Interviewer: The target is an EthD domain-containing protein: MPAIFIACYPRPADGKYRFDLEYYLKTHMPMQLRIHGPYGMRSYHVIKPTEESPYVVQTVEFWDSVEGIEKGLADSEGTQALYDDIKNYTDITNAFPIKAEVKGSYLEPNFQIQ

The starting minibinder is: MSELVEIEFISPEEALRRYGEPFVLQIEFPASYPERYKQGLEDVAAALAAENGLRYGTSSDDERVRIRIYRKQ

Structure prediction before any mutation:
């Protein structure tokens, strides 16, 4: 079953944080796609929620399966490289994942996932 | 498993037949999940809906939360 992985970066309570979106988009996310692509990661789509949101960034990733997500995370060398890179774009330390199974595969011809 | 979030991409015609509403995406998860799941998934749905000029809505019962993105009217 296809899967979606959502990385959620919570807004700090004091409103003070660093998130380098340019580095994230140009360096970190391409690195994850390279490292996790062999396990089924196919795409990533970065969302900047509004100021009212409890999150400052959410990244939606499409994967071939939940099993692939689990195997990618279990690649301790590749995943450690991704963890070691976090300091280069953010000081947020409590990001968490949401994992979803995808049922059905129909998309409206005009429905965009960007 | 029941601990995962479920996301369904569906035609509005099929959604109408199966669920009684013409939506194109549904996010569904247990109502017992932490509030941050609902908040996080509503933000994702809001962004996807806005990107497509669509509306979204949330409903729940004692067991499940459902977030739906509706077809254009």
């Amino acid at each position: 079953m296809p899967a979606i992985f959502i990385a959620c970066y919570p807004r700090p309570a004091d409103g003070k944080y660093r998130f380098d979106l340019e580095y994230y988009l140009k360096t970190h996310m391409p690195m994850q796609l390279r490292i996790h692509g062999p396990y089924g990661m196919r795409s990533y789509h970065v969302i900047k929620p509004t100021e009212e949101s409890p999150y400052v960034v959410q990244t939606v990733e499409f994967w071939d399966s939940v099993e692939g997500i689990e195997k990618g995370l279990a690649d301790s060398e590749g995943t450690q490289a991704l963890y070691d890179d976090i300091k280069n774009y953010t000081d947020i330390t409590n990001a968490f994942p949401i994992k979803a199974e995808v049922k059905g595969s129909y998309l409206e011809p005009n429905f965009q996932i960007q | 498993m029941s601990e995962l979030v479920e996301i369904e991409f569906i035609s509005p015609e099929e959604a109408l037949r199966r669920y009684g509403e013409p939506f194109v995406l549904q996010i569904e998860f247990p109502a017992s999940y932490p509030e941050r799941y609902k908040q996080g998934l509503e933000d994702v749905a809001a962004a996807l809906a806005a990107e497509n000029g669509l509306r979204y809505g949330t409903s729940s019962d004692d067991e499940r939360v459902r977030i739906r993105i509706y077809r254009k009217q």

Designer: Every structure here is computed, and every effect comes from comparing predictions rather than from measurement.

Interviewer: Would methionine in place of the binder's Leu4 hurt how it sticks?

Designer: Yes, it's predicted to hurt. Methionine touches the same target residues as leucine, Val66, Lys99 and Glu101, but the binder's neighbouring Val5 loses contact with target Ile98, which may explain the drop.

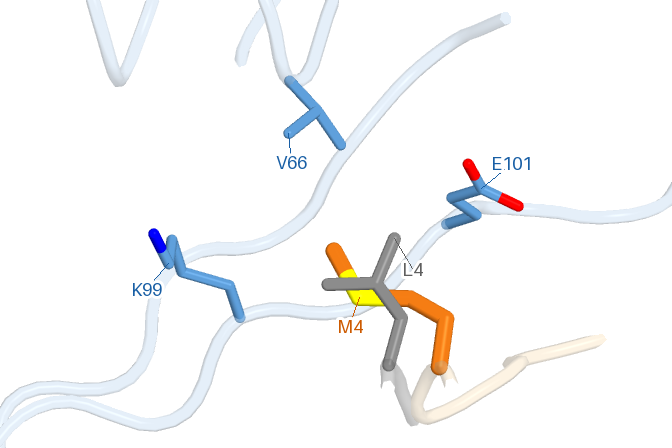
Methionine (orange) in place of Leu4 (gray), with target Val66, Lys99 and Glu101 (blue). Dashes in these pictures mark polar contacts in a single prediction; a bond that most other predictions lack is treated as absent in the text.

Interviewer: Is isoleucine in place of the binder's Val44 favourable?

Designer: No, it's predicted to be unfavourable. This second-helix position keeps target Ile6 and Val60 but trades Ile47 for Gln58, while binder Phe9 loses target Ile4 and Phe62. The extra bulk may disturb the fit nearby.

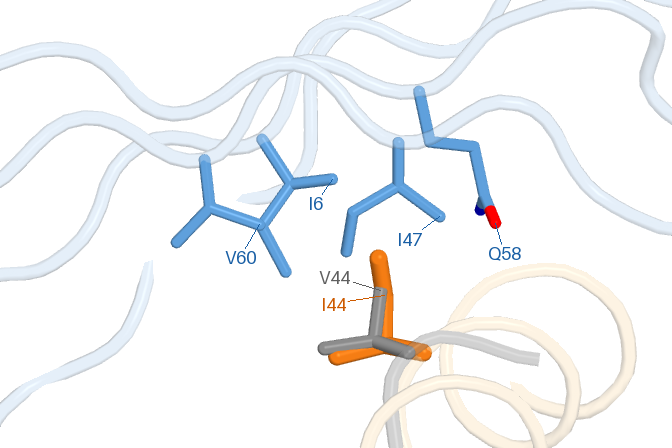
Isoleucine in place of Val44, with target Ile6, Ile47, Gln58 and Val60.

Interviewer: Can I order lysine in place of the binder's Leu54 without losing binding?

Designer: Yes, predicted binding improves. Lysine preserves this loop's contact with target Phe111 and adds a salt bridge to Glu108, plausibly because it pairs a greasy stem with a charged tip. This mutant becomes the current lead.

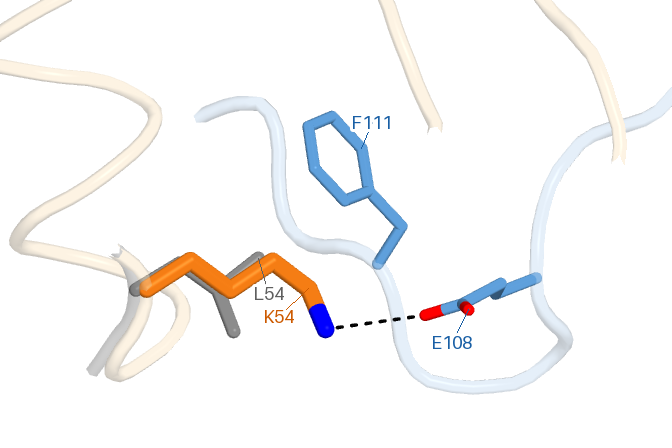
Lysine in place of Leu54, with target Glu108 and Phe111.

Interviewer: Is serine in place of the binder's Asp43 bad news?

Designer: No, good news: predicted binding rises sharply. Serine keeps the hydrogen bond to target Ser53 and adds one to Gln58, which binder Val44 now also engages. A small, uncharged side chain may let the helix settle closer, outweighing contacts lost at binder Leu4 and Val5. The substitution joins the current lead.

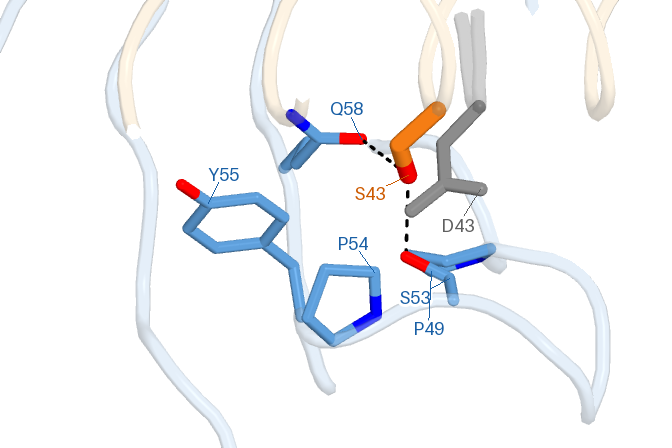
Serine in place of Asp43, with target Ser53, Pro54, Tyr55 and Gln58.

Interviewer: Would valine in place of the binder's Ile69 hurt?

Designer: No, the prediction shows no real effect. Isoleucine only grazes target Phe111 from the fourth strand, so little seems lost when valine falls out of reach. The current lead stays.

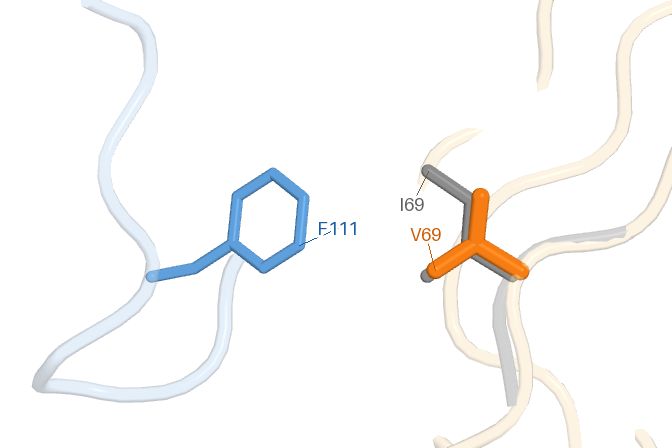
Valine in place of Ile69, with target Phe111.

Interviewer: Could you say whether glutamine in place of the binder's Glu8 is favourable?

Designer: It's predicted to be neutral, and isn't kept. Both side chains rest against target Lys103 from the first strand, suggesting that the negative charge contributes little.

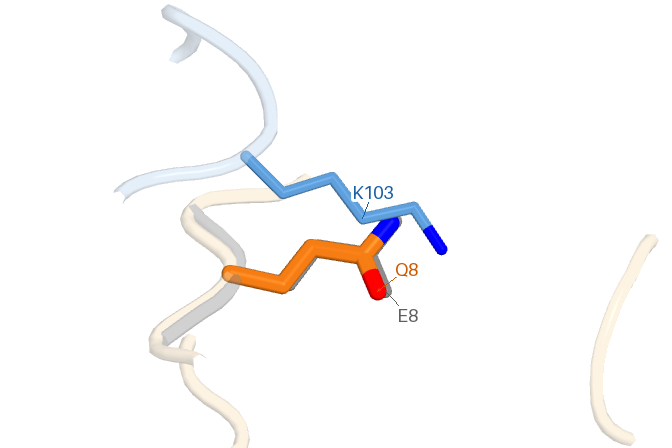
Glutamine in place of Glu8, with target Lys103.

Interviewer: Can I safely order a binder with leucine in place of Val24, alanine in place of Gly40, serine in place of Ala47 and valine in place of Ile69?

Designer: Yes, binding is expected to improve. Leu24 keeps target Glu108 and reaches Phe111. Ala40 retains the backbone hydrogen bond to target Gln58 and sets its new methyl against Tyr55 and Phe96. Binder positions 47 and 69 remain marginal. Added nonpolar contact is a plausible cause, though no substitution can be credited alone. All four enter the current lead.

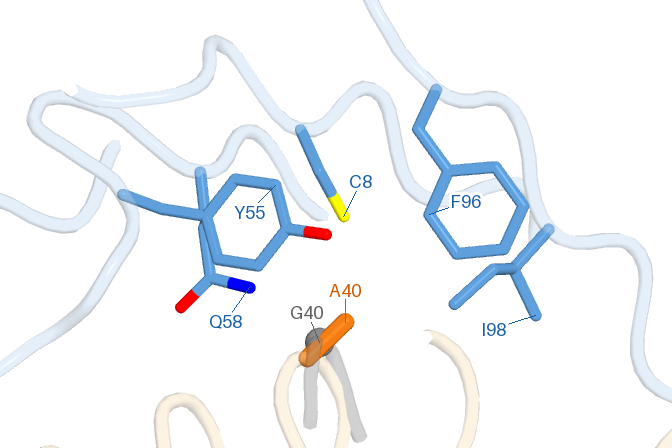
Alanine in place of Gly40, with target Tyr55, Gln58 and Phe96.

Interviewer: Is it bad news to give the binder glutamine in place of Glu8, phenylalanine in place of Tyr37, methionine in place of Leu41 and tryptophan in place of Asn52?

Designer: Yes, predicted binding suffers badly, and the binder shifts position. Trp52 gains target Leu107 but loses asparagine's hydrogen bond to the Gln112 backbone. Gln8 moves from target Lys103 to Gly104, Phe37 keeps tyrosine's partners, and Met41 adds target Ile6. This mutant alone can't assign blame.

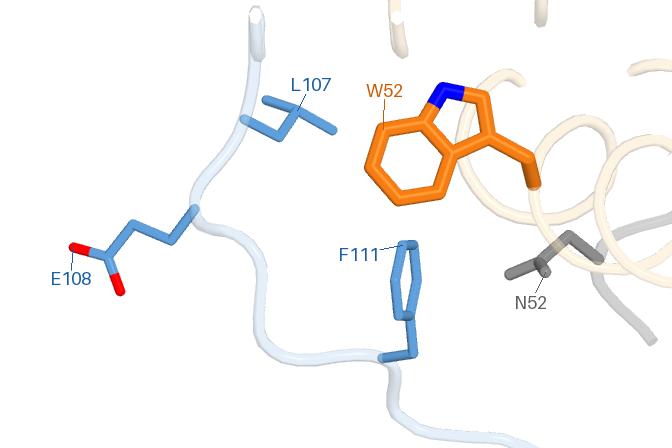
Tryptophan in place of Asn52, with target Leu107, Glu108 and Phe111, the old binder overlaid on the new pose.

Interviewer: Would phenylalanine in place of the binder's Asn52 hurt by itself?

Designer: Yes, it's predicted to hurt a lot. Like tryptophan, it lies against target Leu107 and Phe111 and forfeits the bond to Gln112. Binder Phe9 also changes backbone partners. Asparagine's small amide probably anchors the helix end in a way these rings cannot.

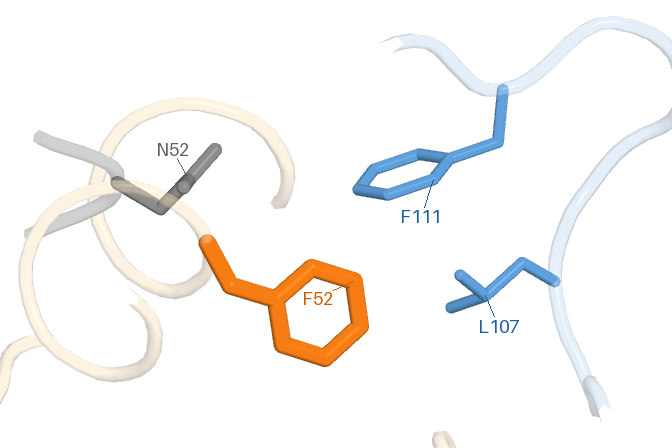
Phenylalanine in place of Asn52, with target Leu107 and Phe111, the old binder overlaid on the new pose.

Interviewer: Is histidine in place of the binder's Glu3 a favourable change?

Designer: No, it's predicted to be strongly unfavourable. Glutamate merely brushes target Lys99, and histidine has no lasting contact. Elsewhere, binder Arg71 loses its salt bridge to target Glu108, but the contacts don't explain so large a drop.

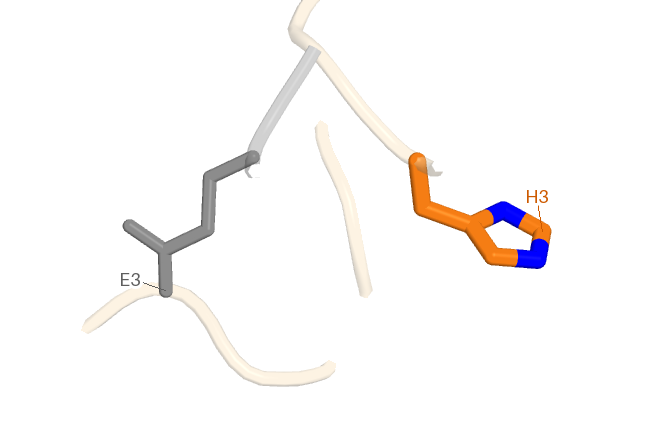
Histidine in place of Glu3, the old binder overlaid on the new pose, with no target residue close enough to draw.

Interviewer: Can I order arginine in place of the binder's Glu51 without worrying?

Designer: Yes, predicted binding holds steady. Glutamate leans on target Gln114, and arginine adds hydrogen bonds to that residue's backbone and to Gln112. Binder Arg71 loses its salt bridge, perhaps offsetting those gains. The current lead is unchanged.

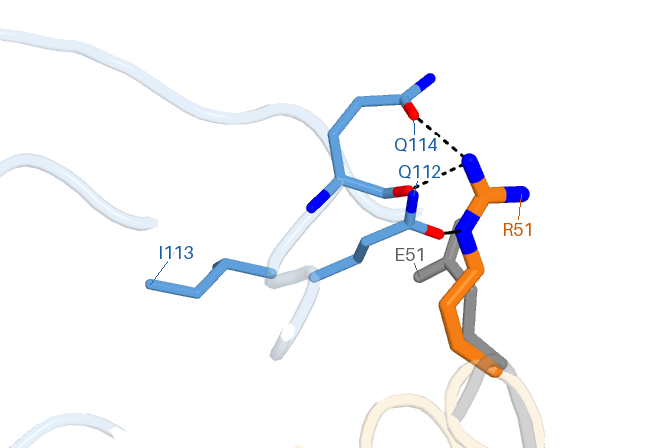
Arginine in place of Glu51, with target Gln112, Ile113 and Gln114.

Interviewer: Frankly, is isoleucine in place of the binder's Ser11 bad news?

Designer: Yes, predicted binding suffers severely. Serine sits in a loop against target Tyr106, whereas the mutant can't be placed reliably on the target. A bulky, branched side chain may not fit there, but that is conjecture.

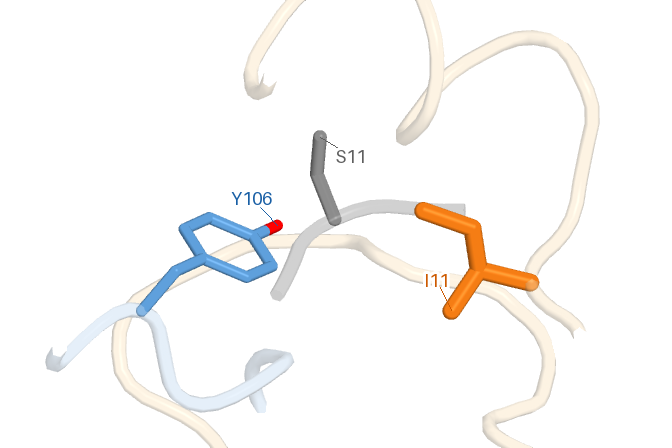
Isoleucine in place of Ser11, laid onto the earlier design's pose, with target Tyr106.

Interviewer: Would the binder be hurt by lysine in place of Glu6, leucine in place of Phe9, methionine in place of Tyr19 and arginine in place of Glu28?

Designer: Yes, the predicted loss is large. Lys6 gains a salt bridge to target Glu101, but Leu9 gives up the ring's contacts with target Ile4, Phe62, Val102 and Leu107 and changes backbone partners. Binder positions 19 and 28 stay off the interface. Emptying that hydrophobic pocket is a likely cause, though it isn't isolated.

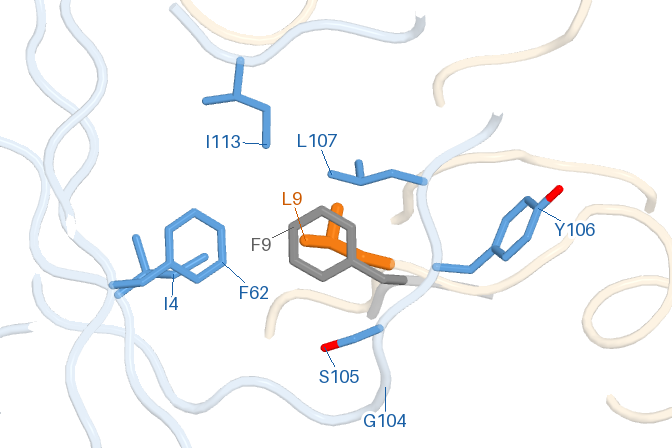
Leucine in place of Phe9, with target Ile4, Phe62, Ser105 and Leu107.

Interviewer: Is a binder with leucine in place of Val5, arginine in place of Glu6, threonine in place of Ile7 and alanine in place of Glu51 favourable?

Designer: No, the prediction is unfavourable. Leu5 loses target Ile98 and the backbone bond to Lys99, while Thr7 keeps its backbone pairing but loses target Ala100. Arg6 and Ala51 make only glancing contact. The first strand may fit less snugly, though the four effects can't be separated.

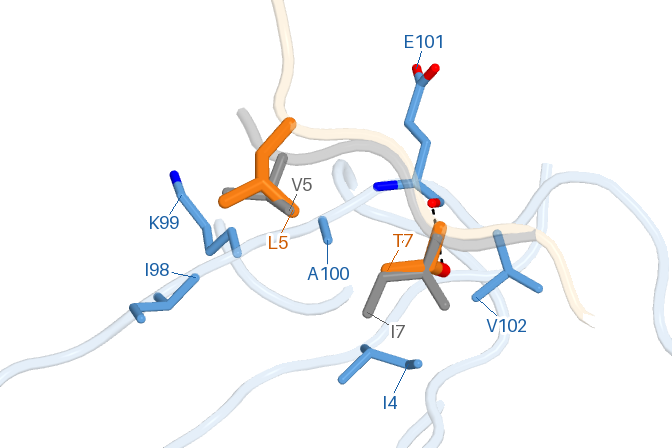
Threonine in place of Ile7 and leucine in place of Val5, with target Ile4, Ile98, Lys99, Ala100 and Glu101.

Interviewer: Can I order leucine in place of the binder's Tyr37 and keep binding?

Designer: No, binding is expected to drop. Tyrosine spans target Phe96 and Ile98, while leucine reaches only Ile98. Phenylalanine keeps both in the earlier combined mutant, so a ring probably supplies the reach.

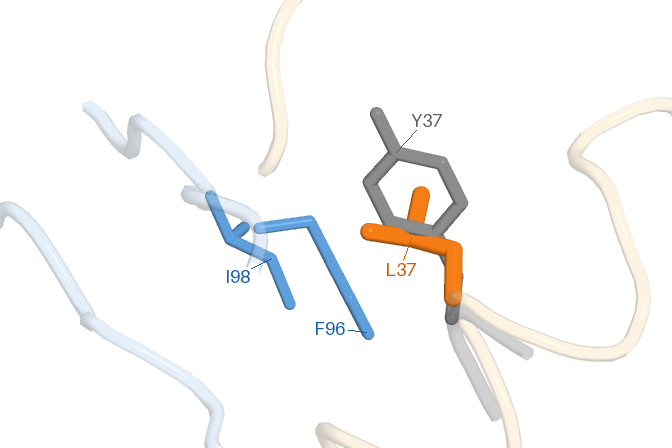
Leucine in place of Tyr37, with target Phe96 and Ile98.

Interviewer: Is threonine in place of the binder's Ala40 bad news?

Designer: No, the prediction is neutral. Threonine keeps alanine's contacts and adds target Cys8, Ile98 and a hydrogen bond to Tyr55. However, binder Val44 lets go of target Gln58, possibly cancelling the benefit. The current lead keeps alanine.

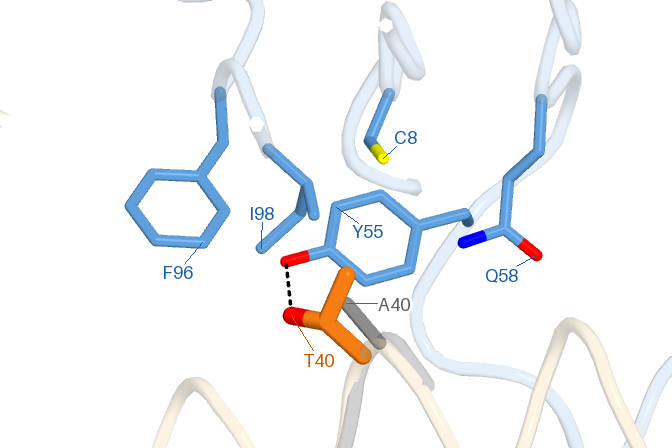
Threonine in place of Ala40, with target Cys8, Tyr55, Gln58, Phe96 and Ile98.

Interviewer: Would lysine in place of the binder's Arg71 hurt?

Designer: No, no real effect is predicted, and arginine stays. The loop's salt bridge to target Glu108 fades to a light touch, suggesting that this bridge matters little and is a weak explanation for earlier outcomes.

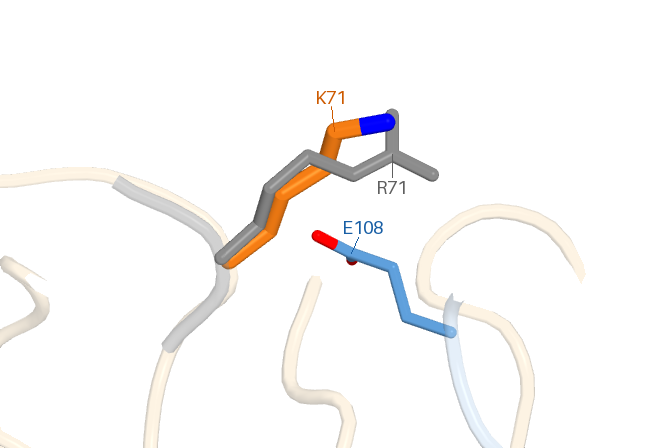
Lysine in place of Arg71, with target Glu108.

Interviewer: Is it favourable to give the binder arginine in place of Glu6, aspartate in place of both Arg36 and Tyr37, and alanine in place of Ser43?

Designer: No, it's predicted to be highly unfavourable, and no dependable arrangement emerges. In the current lead, Glu6 is peripheral, Arg36 and Tyr37 cover target Phe96, and Ser43 bonds to target Ser53 and Gln58. Putting acids against a hydrophobic patch and removing serine's hydroxyl could both contribute.

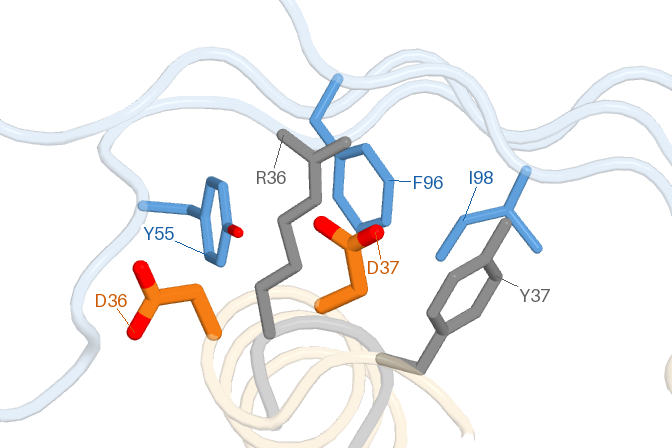
Aspartate in place of Arg36 and Tyr37, laid onto the earlier design's pose, with target Tyr55, Phe96 and Ile98.

Interviewer: Can I order valine in place of the binder's Ile7 without losing binding?

Designer: Yes, binding is expected to hold steady. Valine loses side-chain contact with target Ile4 and Ala100 but keeps the backbone bonds to Glu101 and Lys103, which may matter more here. The substitution isn't carried forward.

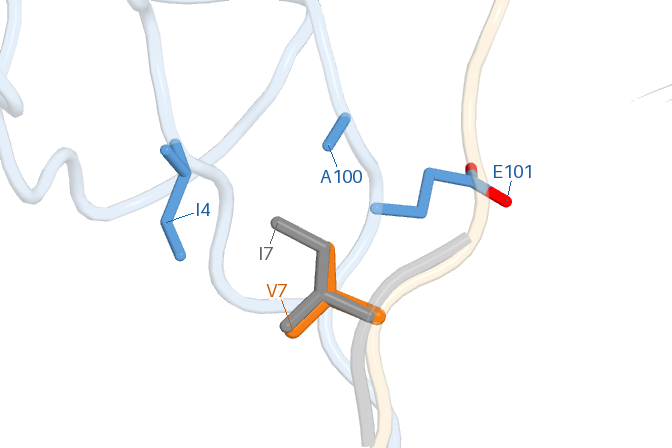
Valine in place of Ile7, with target Ile4, Ala100 and Glu101.

Interviewer: Which design comes out best overall?

Designer: The current lead, carrying Leu24, Ala40, Ser43, Ser47, Lys54 and Val69. It is predicted to bind far better than the start, with a confidently modelled interface.

Its sequence is: MSELVEIEFISPEEALRRYGEPFLLQIEFPASYPERYKQALESVAASLAAENGKRYGTSSDDERVRIRVYRKQ

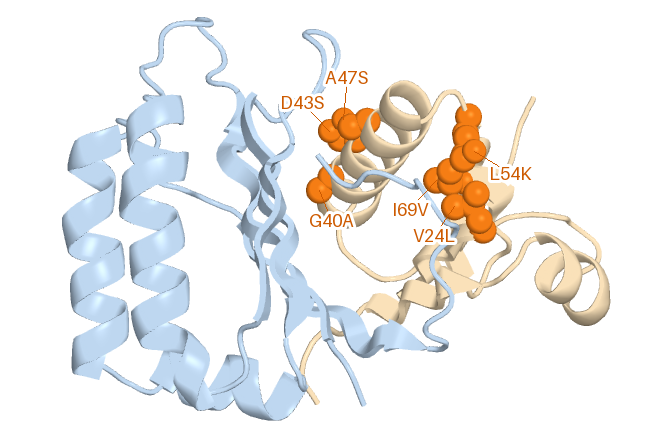
The final complex, with the target pale blue, the binder pale orange and side chains that differ from the start as orange spheres.

Interviewer: What does this target want from a binder?

Designer: The predictions favour a first strand that pairs its backbone with target Lys99, Glu101 and Lys103. On the binder, that means valine at 5, isoleucine or valine at 7, and phenylalanine at 9 to fill the hydrophobic pocket.

Along the binder's second helix, they favour tyrosine at 37 over target Phe96 and Ile98, followed by compact residues: alanine or threonine at 40, serine at 43 to bond with target Ser53 and Gln58, and valine at 44. Binder Asn52 holds the target's Gln112 backbone, while binder Leu24 and Lys54 contact target Phe111.

They disfavour large rings at binder position 52, isoleucine at 11 or 44, leucine at 37, aspartate at 43, methionine at 4 and, for unclear reasons, histidine at 3. Binder positions 8, 51 and 71 tolerate the polar swaps tried, but extra contacts alone don't guarantee better predicted binding.